Engineer: The target is a nucleotidyltransferase family protein from Bacteroidota, possibly a single domain of it: MPIPDFDHNYVLPPHLGDPVNRNHLSPYPCTSIELCQKFSHSATRVRILKNFLSFREQLTNHRVIFGFQWLDGSFLTDIETIERRPPRDLDVVTFFGGISIADQQTILTSFPEFGSSQLAKANYLLDHYAVDYAFRPEVTVEQTRYWIQLFTHSRLGVWKGMLRIPLNTPNDDRTALDYLNSL

The starting minibinder is: RRFNDRLTDEQLERVLDLLAFQFPSVYEHVIEIIRRADDDDDDDSAAAARAAFEFLVEVYEKILARQ

Computed backbone of the complex, before any changes:
């Protein structure tokens, strides 16, 4: 599905057309290929995108394969125009399920970036958080509300859209990486 | 706490808050093990609680101490 262009506020539009239509609402579903094609117009952006793909490879290697990610932040804005600087990172929330308690414990010690936004930022340029969407429906609803409330507005209070990418798409991720390497 | 000799109260609270927010099934698992050791004063419960606290120490060291 094509990612919308930036609107007159230099952000992804918060919805397309009539917001009553569910197909017009953010987060907009996309592939990693579409993401990388749309947002690779600087060396800094290419570096962040390659790190994102590498982080996704680590998720697959640790069997974090059921779920999806929400993307947000200044990376999904025309920050170069708005603030005359490149984006510093990409904001990511990984909604995951189907992982045992023992495997979650192992991930926290073997891939600590999954549980630490500071380590993910240091090592991958990602401001990353995880949500276990299979824990309890009520908790999932509250976590979803929390992240939507934080993600739907820029620092200037501008209502903006977000993106959604499924986990475990290694063919798309490989194609995206090949595209980035060709630039 | 009886099994925690390596983390301050503040460090332990930070680890537990991280688990409760992002990994709540792990949080509940660890808390239940500790509660059983408080209720069931036997060697198996105590060993499980010590292992749970070793896990919490490792999470602190890998995730929070590096920040």
């Amino acid at each position: 599905m094509p990612i919308p262009d930036f609107d007159h506020n230099y952000v992804l539009p918060p919805h397309l057309g009539d917001p009553v239509n569910r197909n017009h609402l953010s987060p907009y579903p996309c592939t990693s290929i579409e993401l990388c094609q749309k947002f690779s117009h600087s060396a800094t952006r290419v570096r962040i995108l390659k790190n994102f793909l590498s982080f996704r490879e680590q998720l697959t290697n640790h069997r974090v394969i059921f779920g999806f990610q929400w993307l947000d932040g200044s990376f999904l804005t025309d920050i170069e125009t708005i603030e005359r600087r490149p984006p510093r990172d990409l904001d990511v929330v990984t909604f995951f399920g189907g992982i045992s308690i023992a495997d979650q414990q192992t991930i926290l010690t073997s891939f600590p970036e999954f549980g630490s936004s500071q380590l993910a930022k240091a090592n991958y340029l990602l401001d990353h958080y995880a949500v276990d969407y299979a824990f309890r429906p009520e908790v999932t609803v509250e976590q979803t509300r929390y992240w939507i409330q934080l993600f739907t507005h820029s620092r200037l209070g501008v209502w903006k859209g977000m993106l959604r990418i499924p986990l475990n798409t290694p063919n798309d991720d490989r194609t995206a990486l090949d595209y980035l390497n060709s630039l | 706490r009886r099994f925690n000799d390596r983390l301050t109260d503040e460090q332990l609270e930070r680890v537990l808050d991280l688990l409760a927010f992002q990994f709540p099934s792990v949080y509940e698992h660890v808390i239940e093990i500790i509660r059983r050791a408080d209720d069931d004063d036997d060697d198996d419960s105590a060993a499980a609680a010590r292992a749970a606290f070793e896990f919490l120490v490792e999470v602190y060291e890998k995730i929070l101490a590096r920040q």

Analyst: Every structure and every change in binding discussed here comes from a model's prediction for that variant, not from measurement.

Engineer: Does F55L, in the binder's third helix, favour or disfavour binding?

Analyst: It is predicted to disfavour binding. The binder's Phe55 rests against the target's Gln105 and Thr109, whereas leucine reaches only Gln105. The binder's Val59 picks up target Leu108, but its Phe23 loses target Ala130, and its Ser25 loses target Phe135 and a hydrogen bond to Gln104. Leucine is still hydrophobic, so the likely shortfall is its smaller surface. We keep the starting design as the reference.

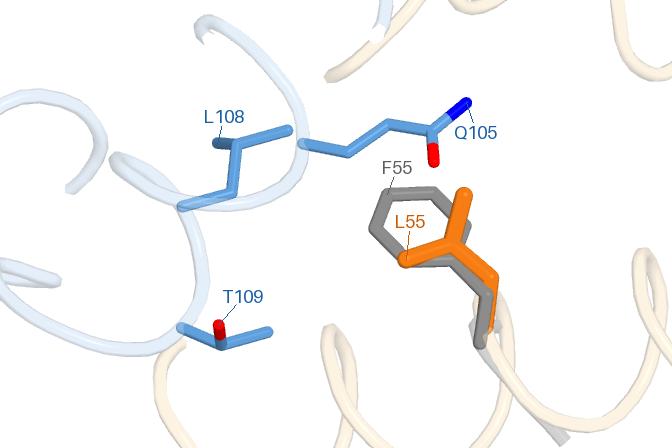
F55L beside target Gln105, Leu108 and Thr109, with the old side chain in gray, the new one in orange and target residues in blue. Here and below, any dashes link polar atoms that lie close in one sampled model; some don't hold up in repeat predictions, and the text doesn't count them.

Engineer: Does F23Q, in the loop between the first two helices, make this a better binder?

Analyst: No, a far worse one in the prediction. The binder's Phe23 nestles among the target's Phe96, Leu108, Phe114, Gly115 and Ala130. Glutamine keeps only Leu108, and the binder's nearby Phe21 stops packing against target Gln143, Tyr146 and Trp147. A polar amide is probably a poor match for this hydrophobic pocket, and the disruption seems to spread along the chain.

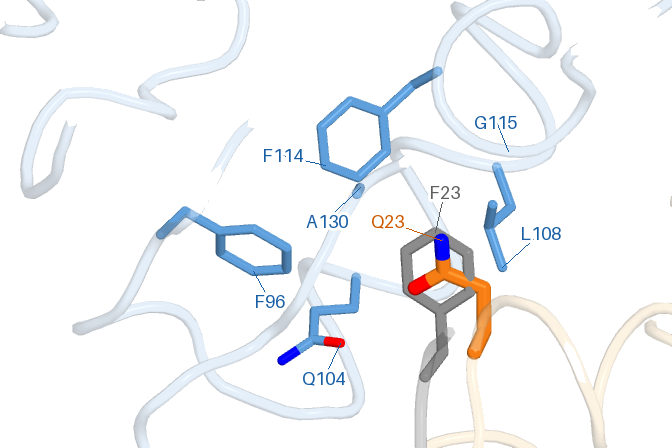
F23Q among target Phe96, Leu108, Phe114, Gly115 and Ala130.

Engineer: Should F23T be avoided?

Analyst: Yes, predicted binding drops sharply. The model cannot place this binder on the target with confidence, so there are no new contacts to interpret. Threonine is short and partly polar, and presumably cannot fill the space the ring occupies. Both replacements suggest that Phe23 is an anchor, and it stays.

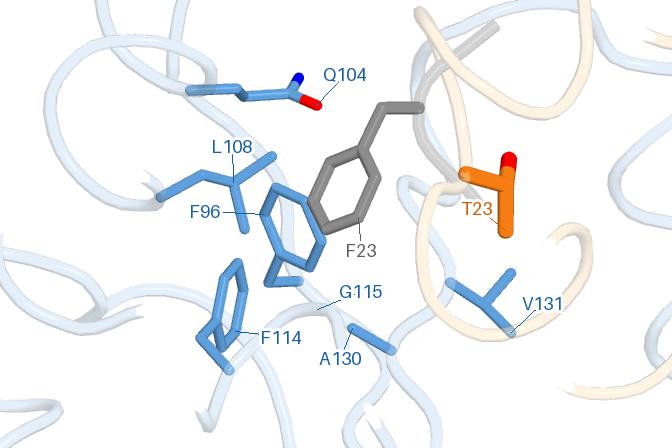
F23T with target Phe96, Leu108, Phe114, Gly115 and Ala130.

Engineer: Would the F21W candidate, edited in the first helix, be preferred over the reference?

Analyst: No; neither is expected to bind better. Like phenylalanine, tryptophan lies against the target's Gln143 and Tyr146, and its backbone still hydrogen bonds to Gln143. It loses target Trp147, while the binder's Gln22 loses target Tyr129. This aromatic patch seems to accept either ring without rewarding the larger one, so Phe21 remains.

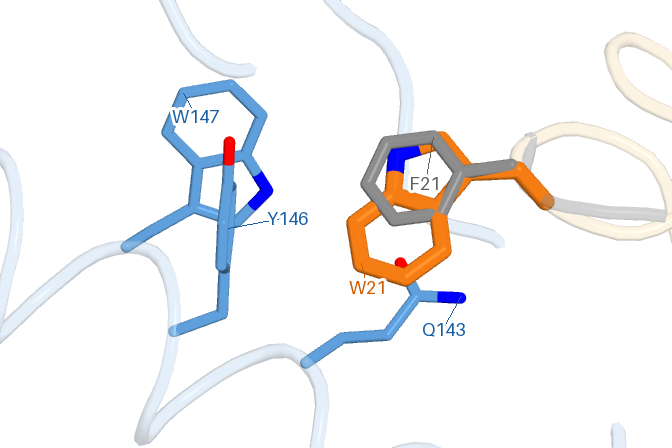
F21W next to target Gln143, Tyr146 and Trp147.

Engineer: How does F55T bear on binding?

Analyst: The prediction is that it strongly disfavours binding. The phenylalanine's contacts with target Gln105 and Thr109 give way to a complex too uncertain to read. Threonine offers even less nonpolar surface than leucine, and its branching near the backbone suits helices poorly. Either could contribute, and the edit is dropped.

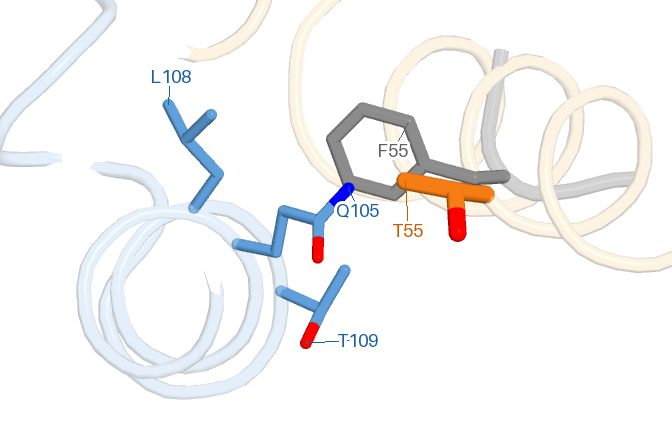
F55T facing target Gln105, Leu108 and Thr109.

Engineer: Is the binder any better with S25A, early in the second helix?

Analyst: Yes, it is predicted to be better. The binder's Ser25 touches the target's Ile101 and Phe135 and hydrogen bonds to Gln104. Alanine gives up that bond but keeps both nonpolar neighbours. A methyl group plausibly suits them better than a hydroxyl, which is costly to strip of water, and alanine also favours a helix. The S25A candidate becomes the reference.

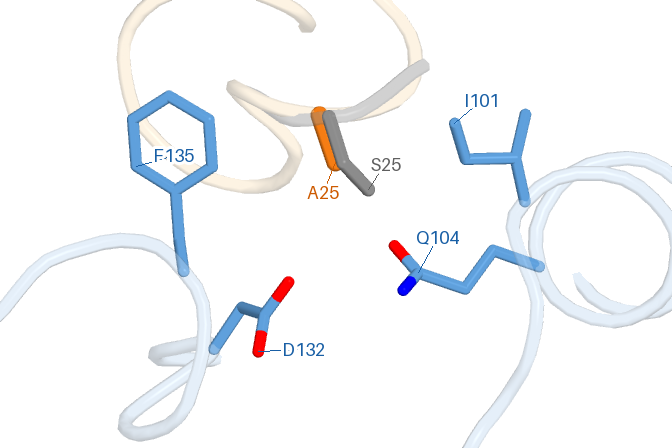
S25A near target Ile101, Gln104, Asp132 and Phe135.

Engineer: Is F55K an edit to avoid?

Analyst: Yes, modelled binding falls steeply. In the new reference, Phe55 leans on the target's Gln105; lysine loses that and only grazes Thr109. The binder's Val59 gains target Thr109, but further along, its Ile63 loses target Pro112 and its Gln67 loses target Gln118. A flexible, charged chain probably cannot support this helix against the target as a broad ring does. Phe55 stays.

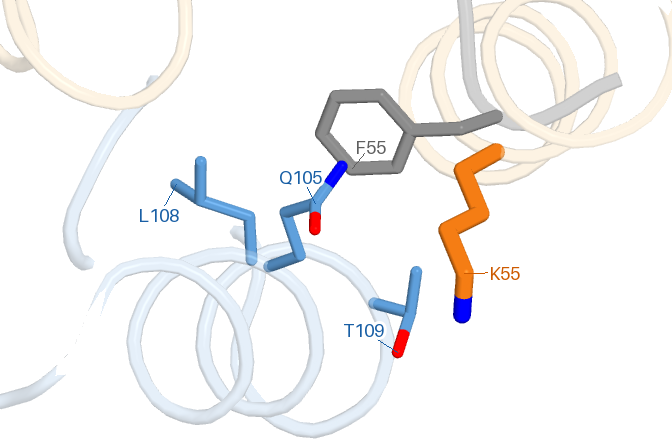
F55K alongside target Gln105, Leu108 and Thr109.

Engineer: Would V26W, in the second helix, engage the target better than the reference?

Analyst: No, the reference is predicted to bind far better. The binder's Val26 fits against the target's Gln104 and Gln105, and with tryptophan no reliable binding arrangement emerges. The likeliest explanation is that a bulky double ring has no room so close to the target's helix, though there is no dependable structure to show a clash.

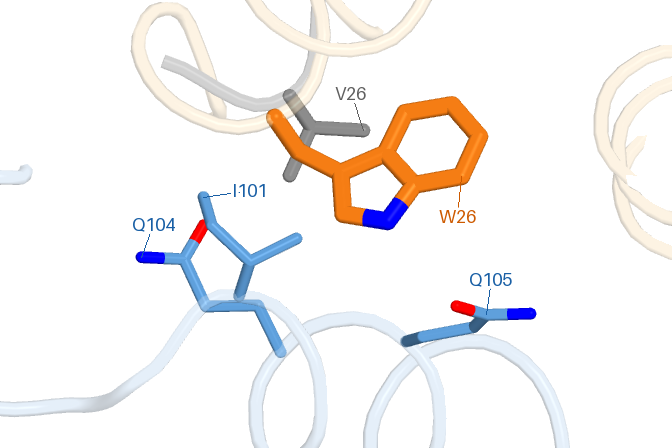
V26W by target Ile101, Gln104 and Gln105.

Engineer: Does Q67E, at the binder's C-terminus, help or hinder binding?

Analyst: It does neither, according to the model. Glutamine and glutamate are similar in shape, and both touch the target's Gln118. The added charge probably matters little at a chain end, where water can reach it. The reference is unchanged.

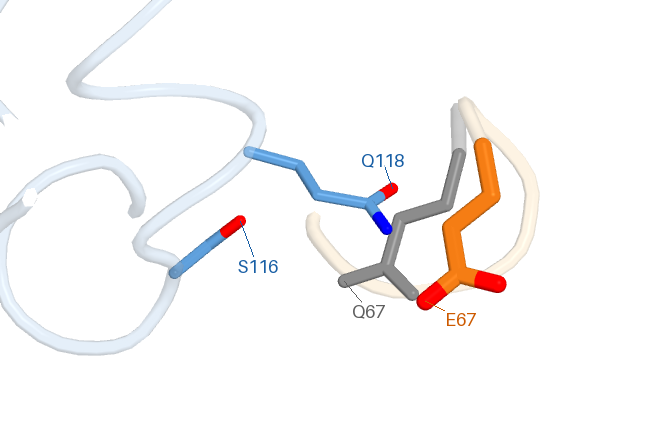
Q67E near target Ser116 and Gln118.

Engineer: Does F55W make this a better binder?

Analyst: Yes, in the prediction it does. Where phenylalanine touches just the target's Gln105, tryptophan also reaches Leu108 and forms a hydrogen bond to the Gln105 backbone. The binder's Val26 gains target Ile101 too. Taken with leucine, threonine and lysine, this suggests that the site rewards a broad aromatic face, with the indole NH offering a hydrogen bond donor as well. F55W joins S25A in the reference.

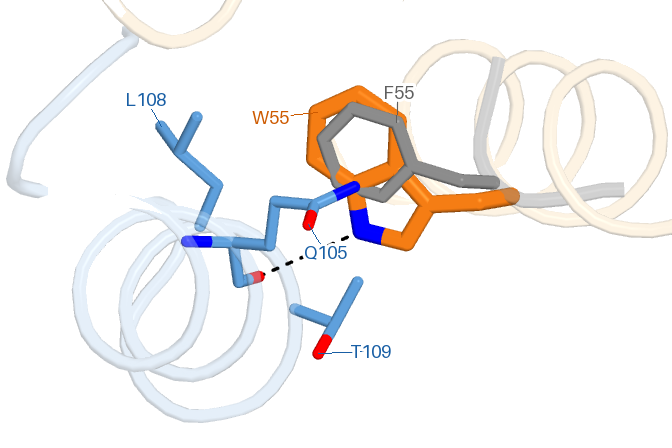
F55W with target Gln105, Leu108 and Thr109.

Engineer: Should we steer clear of L18M, in the first helix?

Analyst: Not necessarily; it is predicted to be neutral. Leucine and methionine each just brush the target's Gly115. The binder's Arg66 loses contact with target Leu119, at no evident cost. Exchanging similar hydrophobic side chains at the fringe of the interface seems to change little, so Leu18 is kept.

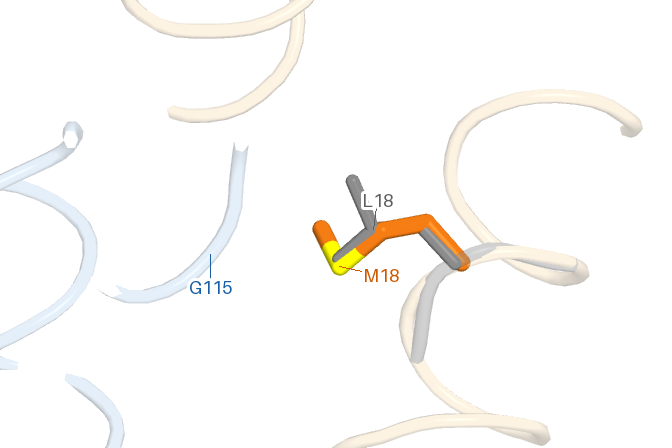
L18M near target Gly115.

Engineer: Would the I63V candidate, edited late in the third helix, be preferred?

Analyst: No; it and the reference are expected to bind about equally. Valine preserves isoleucine's contacts with the target's Pro112 and Ser116, and its backbone adds a hydrogen bond to Ser116. Either branched hydrophobic residue appears to cover this spot, and the extra bond brings no overall gain. Ile63 stays.

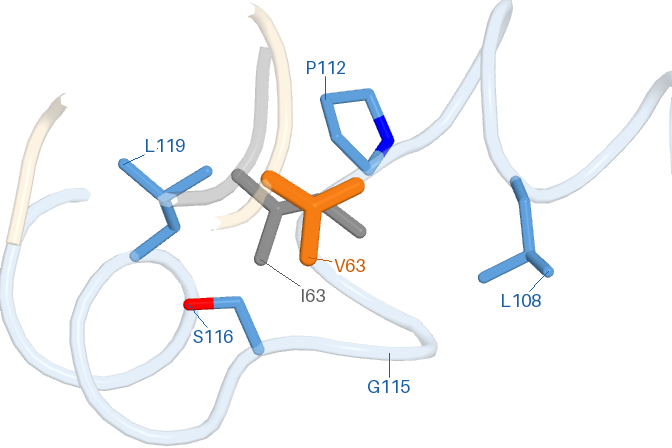
I63V among target Leu108, Pro112, Gly115, Ser116 and Leu119.

Engineer: What does R1S, at the binder's N-terminus, do for binding?

Analyst: It favours binding in the model. Neither arginine nor serine makes lasting contact with the target, so the contacts do not explain the gain. The edit removes a long, positively charged side chain, but any effect through overall charge or the binder's own structure is conjecture. R1S is carried into the reference.

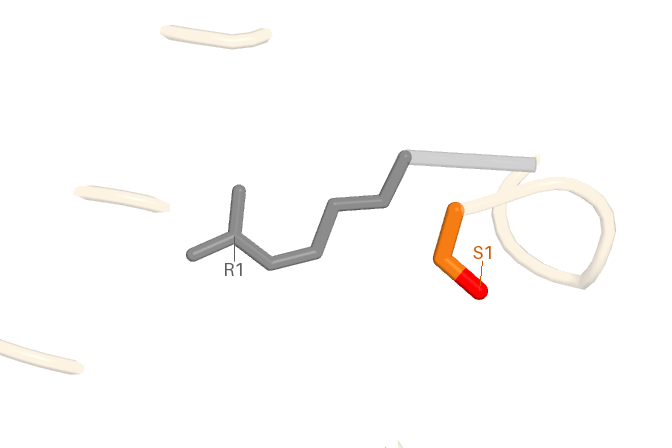
R1S, with no target residue close enough to be drawn.

Engineer: Does D38E, in the second helix, improve the binder?

Analyst: No, predicted binding is about the same. The edit lengthens the side chain while keeping its negative charge, and neither version engages the target. That fits a position outside the interface, and Asp38 is retained.

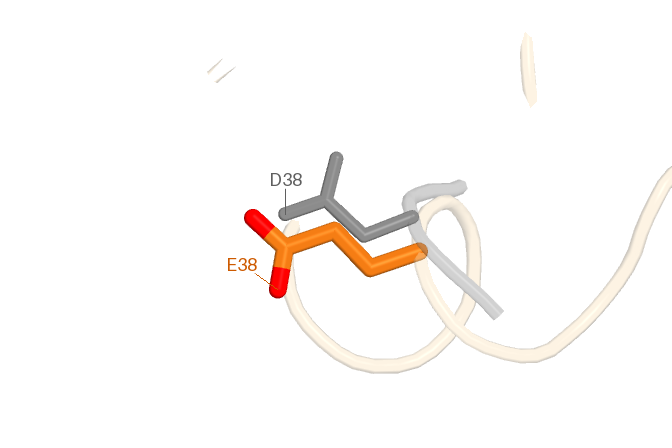
D38E, with no target residue within drawing range.

Engineer: Should D39R, next along that helix, be avoided?

Analyst: Not necessarily; the computed effect is neutral. This reverses a charge in the binder's aspartate-rich stretch, but arginine, like aspartate, forms no persistent target contact. The charge here seems to matter little to the interface, and we keep Asp39.

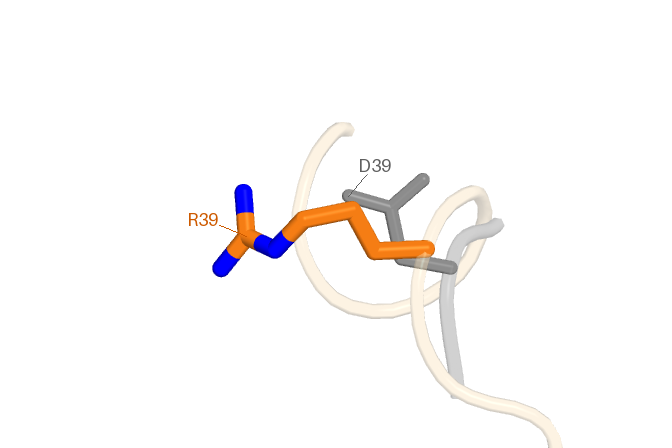
D39R, with no target residue near enough to show.

Engineer: Would F53Y, in the third helix, be preferred over the reference?

Analyst: No; the prediction puts them about level. Tyrosine adds a hydroxyl to the ring, and neither residue settles against the target. Although it shares a helix with the binder's Trp55, two steps along a helix turn a side chain roughly the opposite way, which may explain the indifference. Phe53 remains.

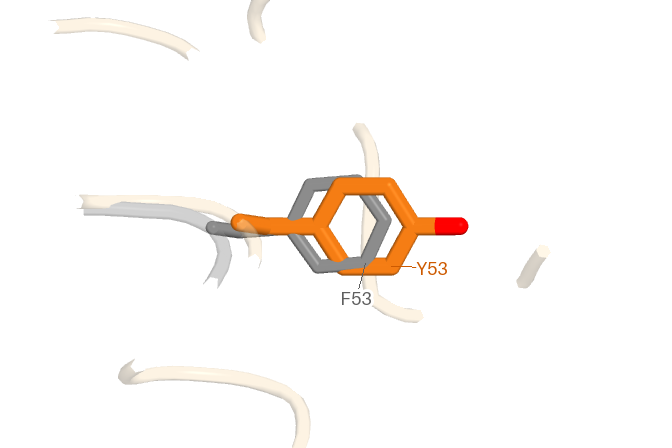
F53Y, with no target residue close enough to appear.

Engineer: Does E28M, in the second helix, favour or disfavour binding?

Analyst: Neither, as modelled. The binder's Glu28 lies against the target's Phe135 and forms a salt bridge with Arg136. Methionine keeps the ring contact and loses the bridge. Perhaps water weakens that charge pair, or a more hydrophobic side chain beside Phe135 offsets its loss. With nothing gained, Glu28 stays.

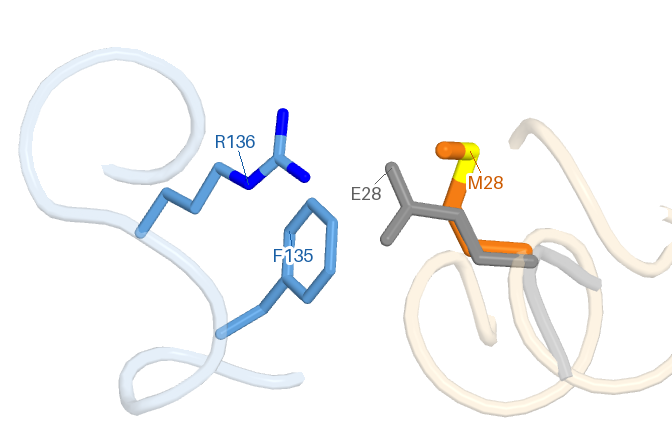
E28M beside target Phe135 and Arg136.

Engineer: Does Q22M, at the end of the first helix, make a better binder?

Analyst: No, it is predicted to be much the same. The binder's Gln22 hydrogen bonds to the backbone of target Gly115 and Ala130 and rests against Tyr129. Methionine cannot make those bonds but nestles against the same residues. The binder's Ile63 gains target Gly115, while its Phe21 stops packing against target Gln143 and its Ala25 and Val26 lose target Ile101. New packing may roughly balance the losses, and the edit is not adopted.

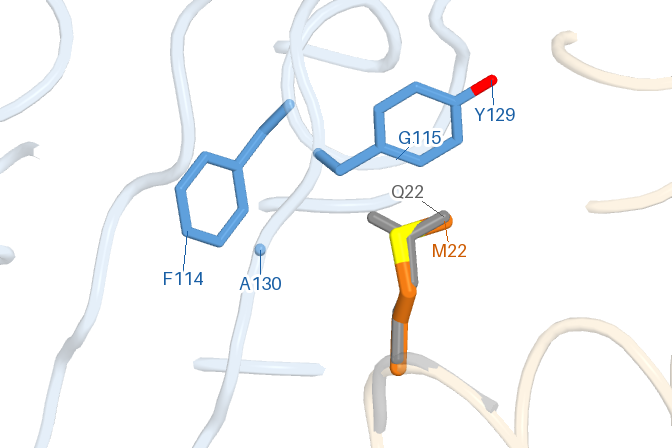
Q22M among target Phe114, Gly115, Tyr129 and Ala130.

Engineer: Which design comes out best overall?

Analyst: The one carrying R1S+S25A+F55W. It is predicted to bind far better than the starting design, and its interface is modelled with confidence.

Its sequence is: SRFNDRLTDEQLERVLDLLAFQFPAVYEHVIEIIRRADDDDDDDSAAAARAAFEWLVEVYEKILARQ

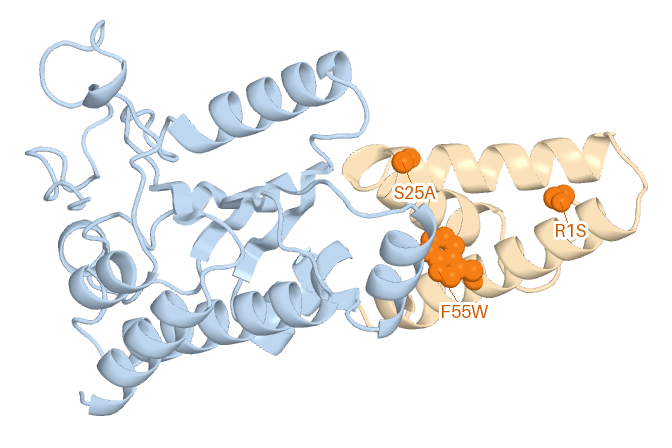
The whole final complex, with the target in pale blue, the binder in pale orange and the side chains that differ from the start as orange spheres.

Engineer: What does this target want from a binder?

Analyst: The predictions favour two aromatic anchors. Binder position 23 suits phenylalanine, set into the hydrophobic pocket around target Phe96, Leu108 and Phe114. Position 55 does best with tryptophan, which covers target Gln105 and Leu108 and hydrogen bonds to the backbone. Between them in sequence, they favour compact nonpolar side chains: alanine at 25 against target Ile101 and Phe135, and valine at 26 against Ile101, Gln104 and Gln105.

The supporting positions look more tolerant. Binder position 21 takes phenylalanine or tryptophan beside target Tyr146, and 63 takes isoleucine or valine beside target Pro112. Methionine can stand in for the polar residues at 22 and 28, with no predicted gain. The binder's Pro24, His29, Glu58 and Lys62 also touch the target, but no candidate tests them. Away from the interface, serine is favoured over arginine at position 1 for reasons that remain unclear, while the edits at 38, 39 and 53 make little difference.

Above all, the predictions argue against smaller or polar replacements for the rings at 23 and 55, against charged lysine at 55, and against the bulk of tryptophan at 26.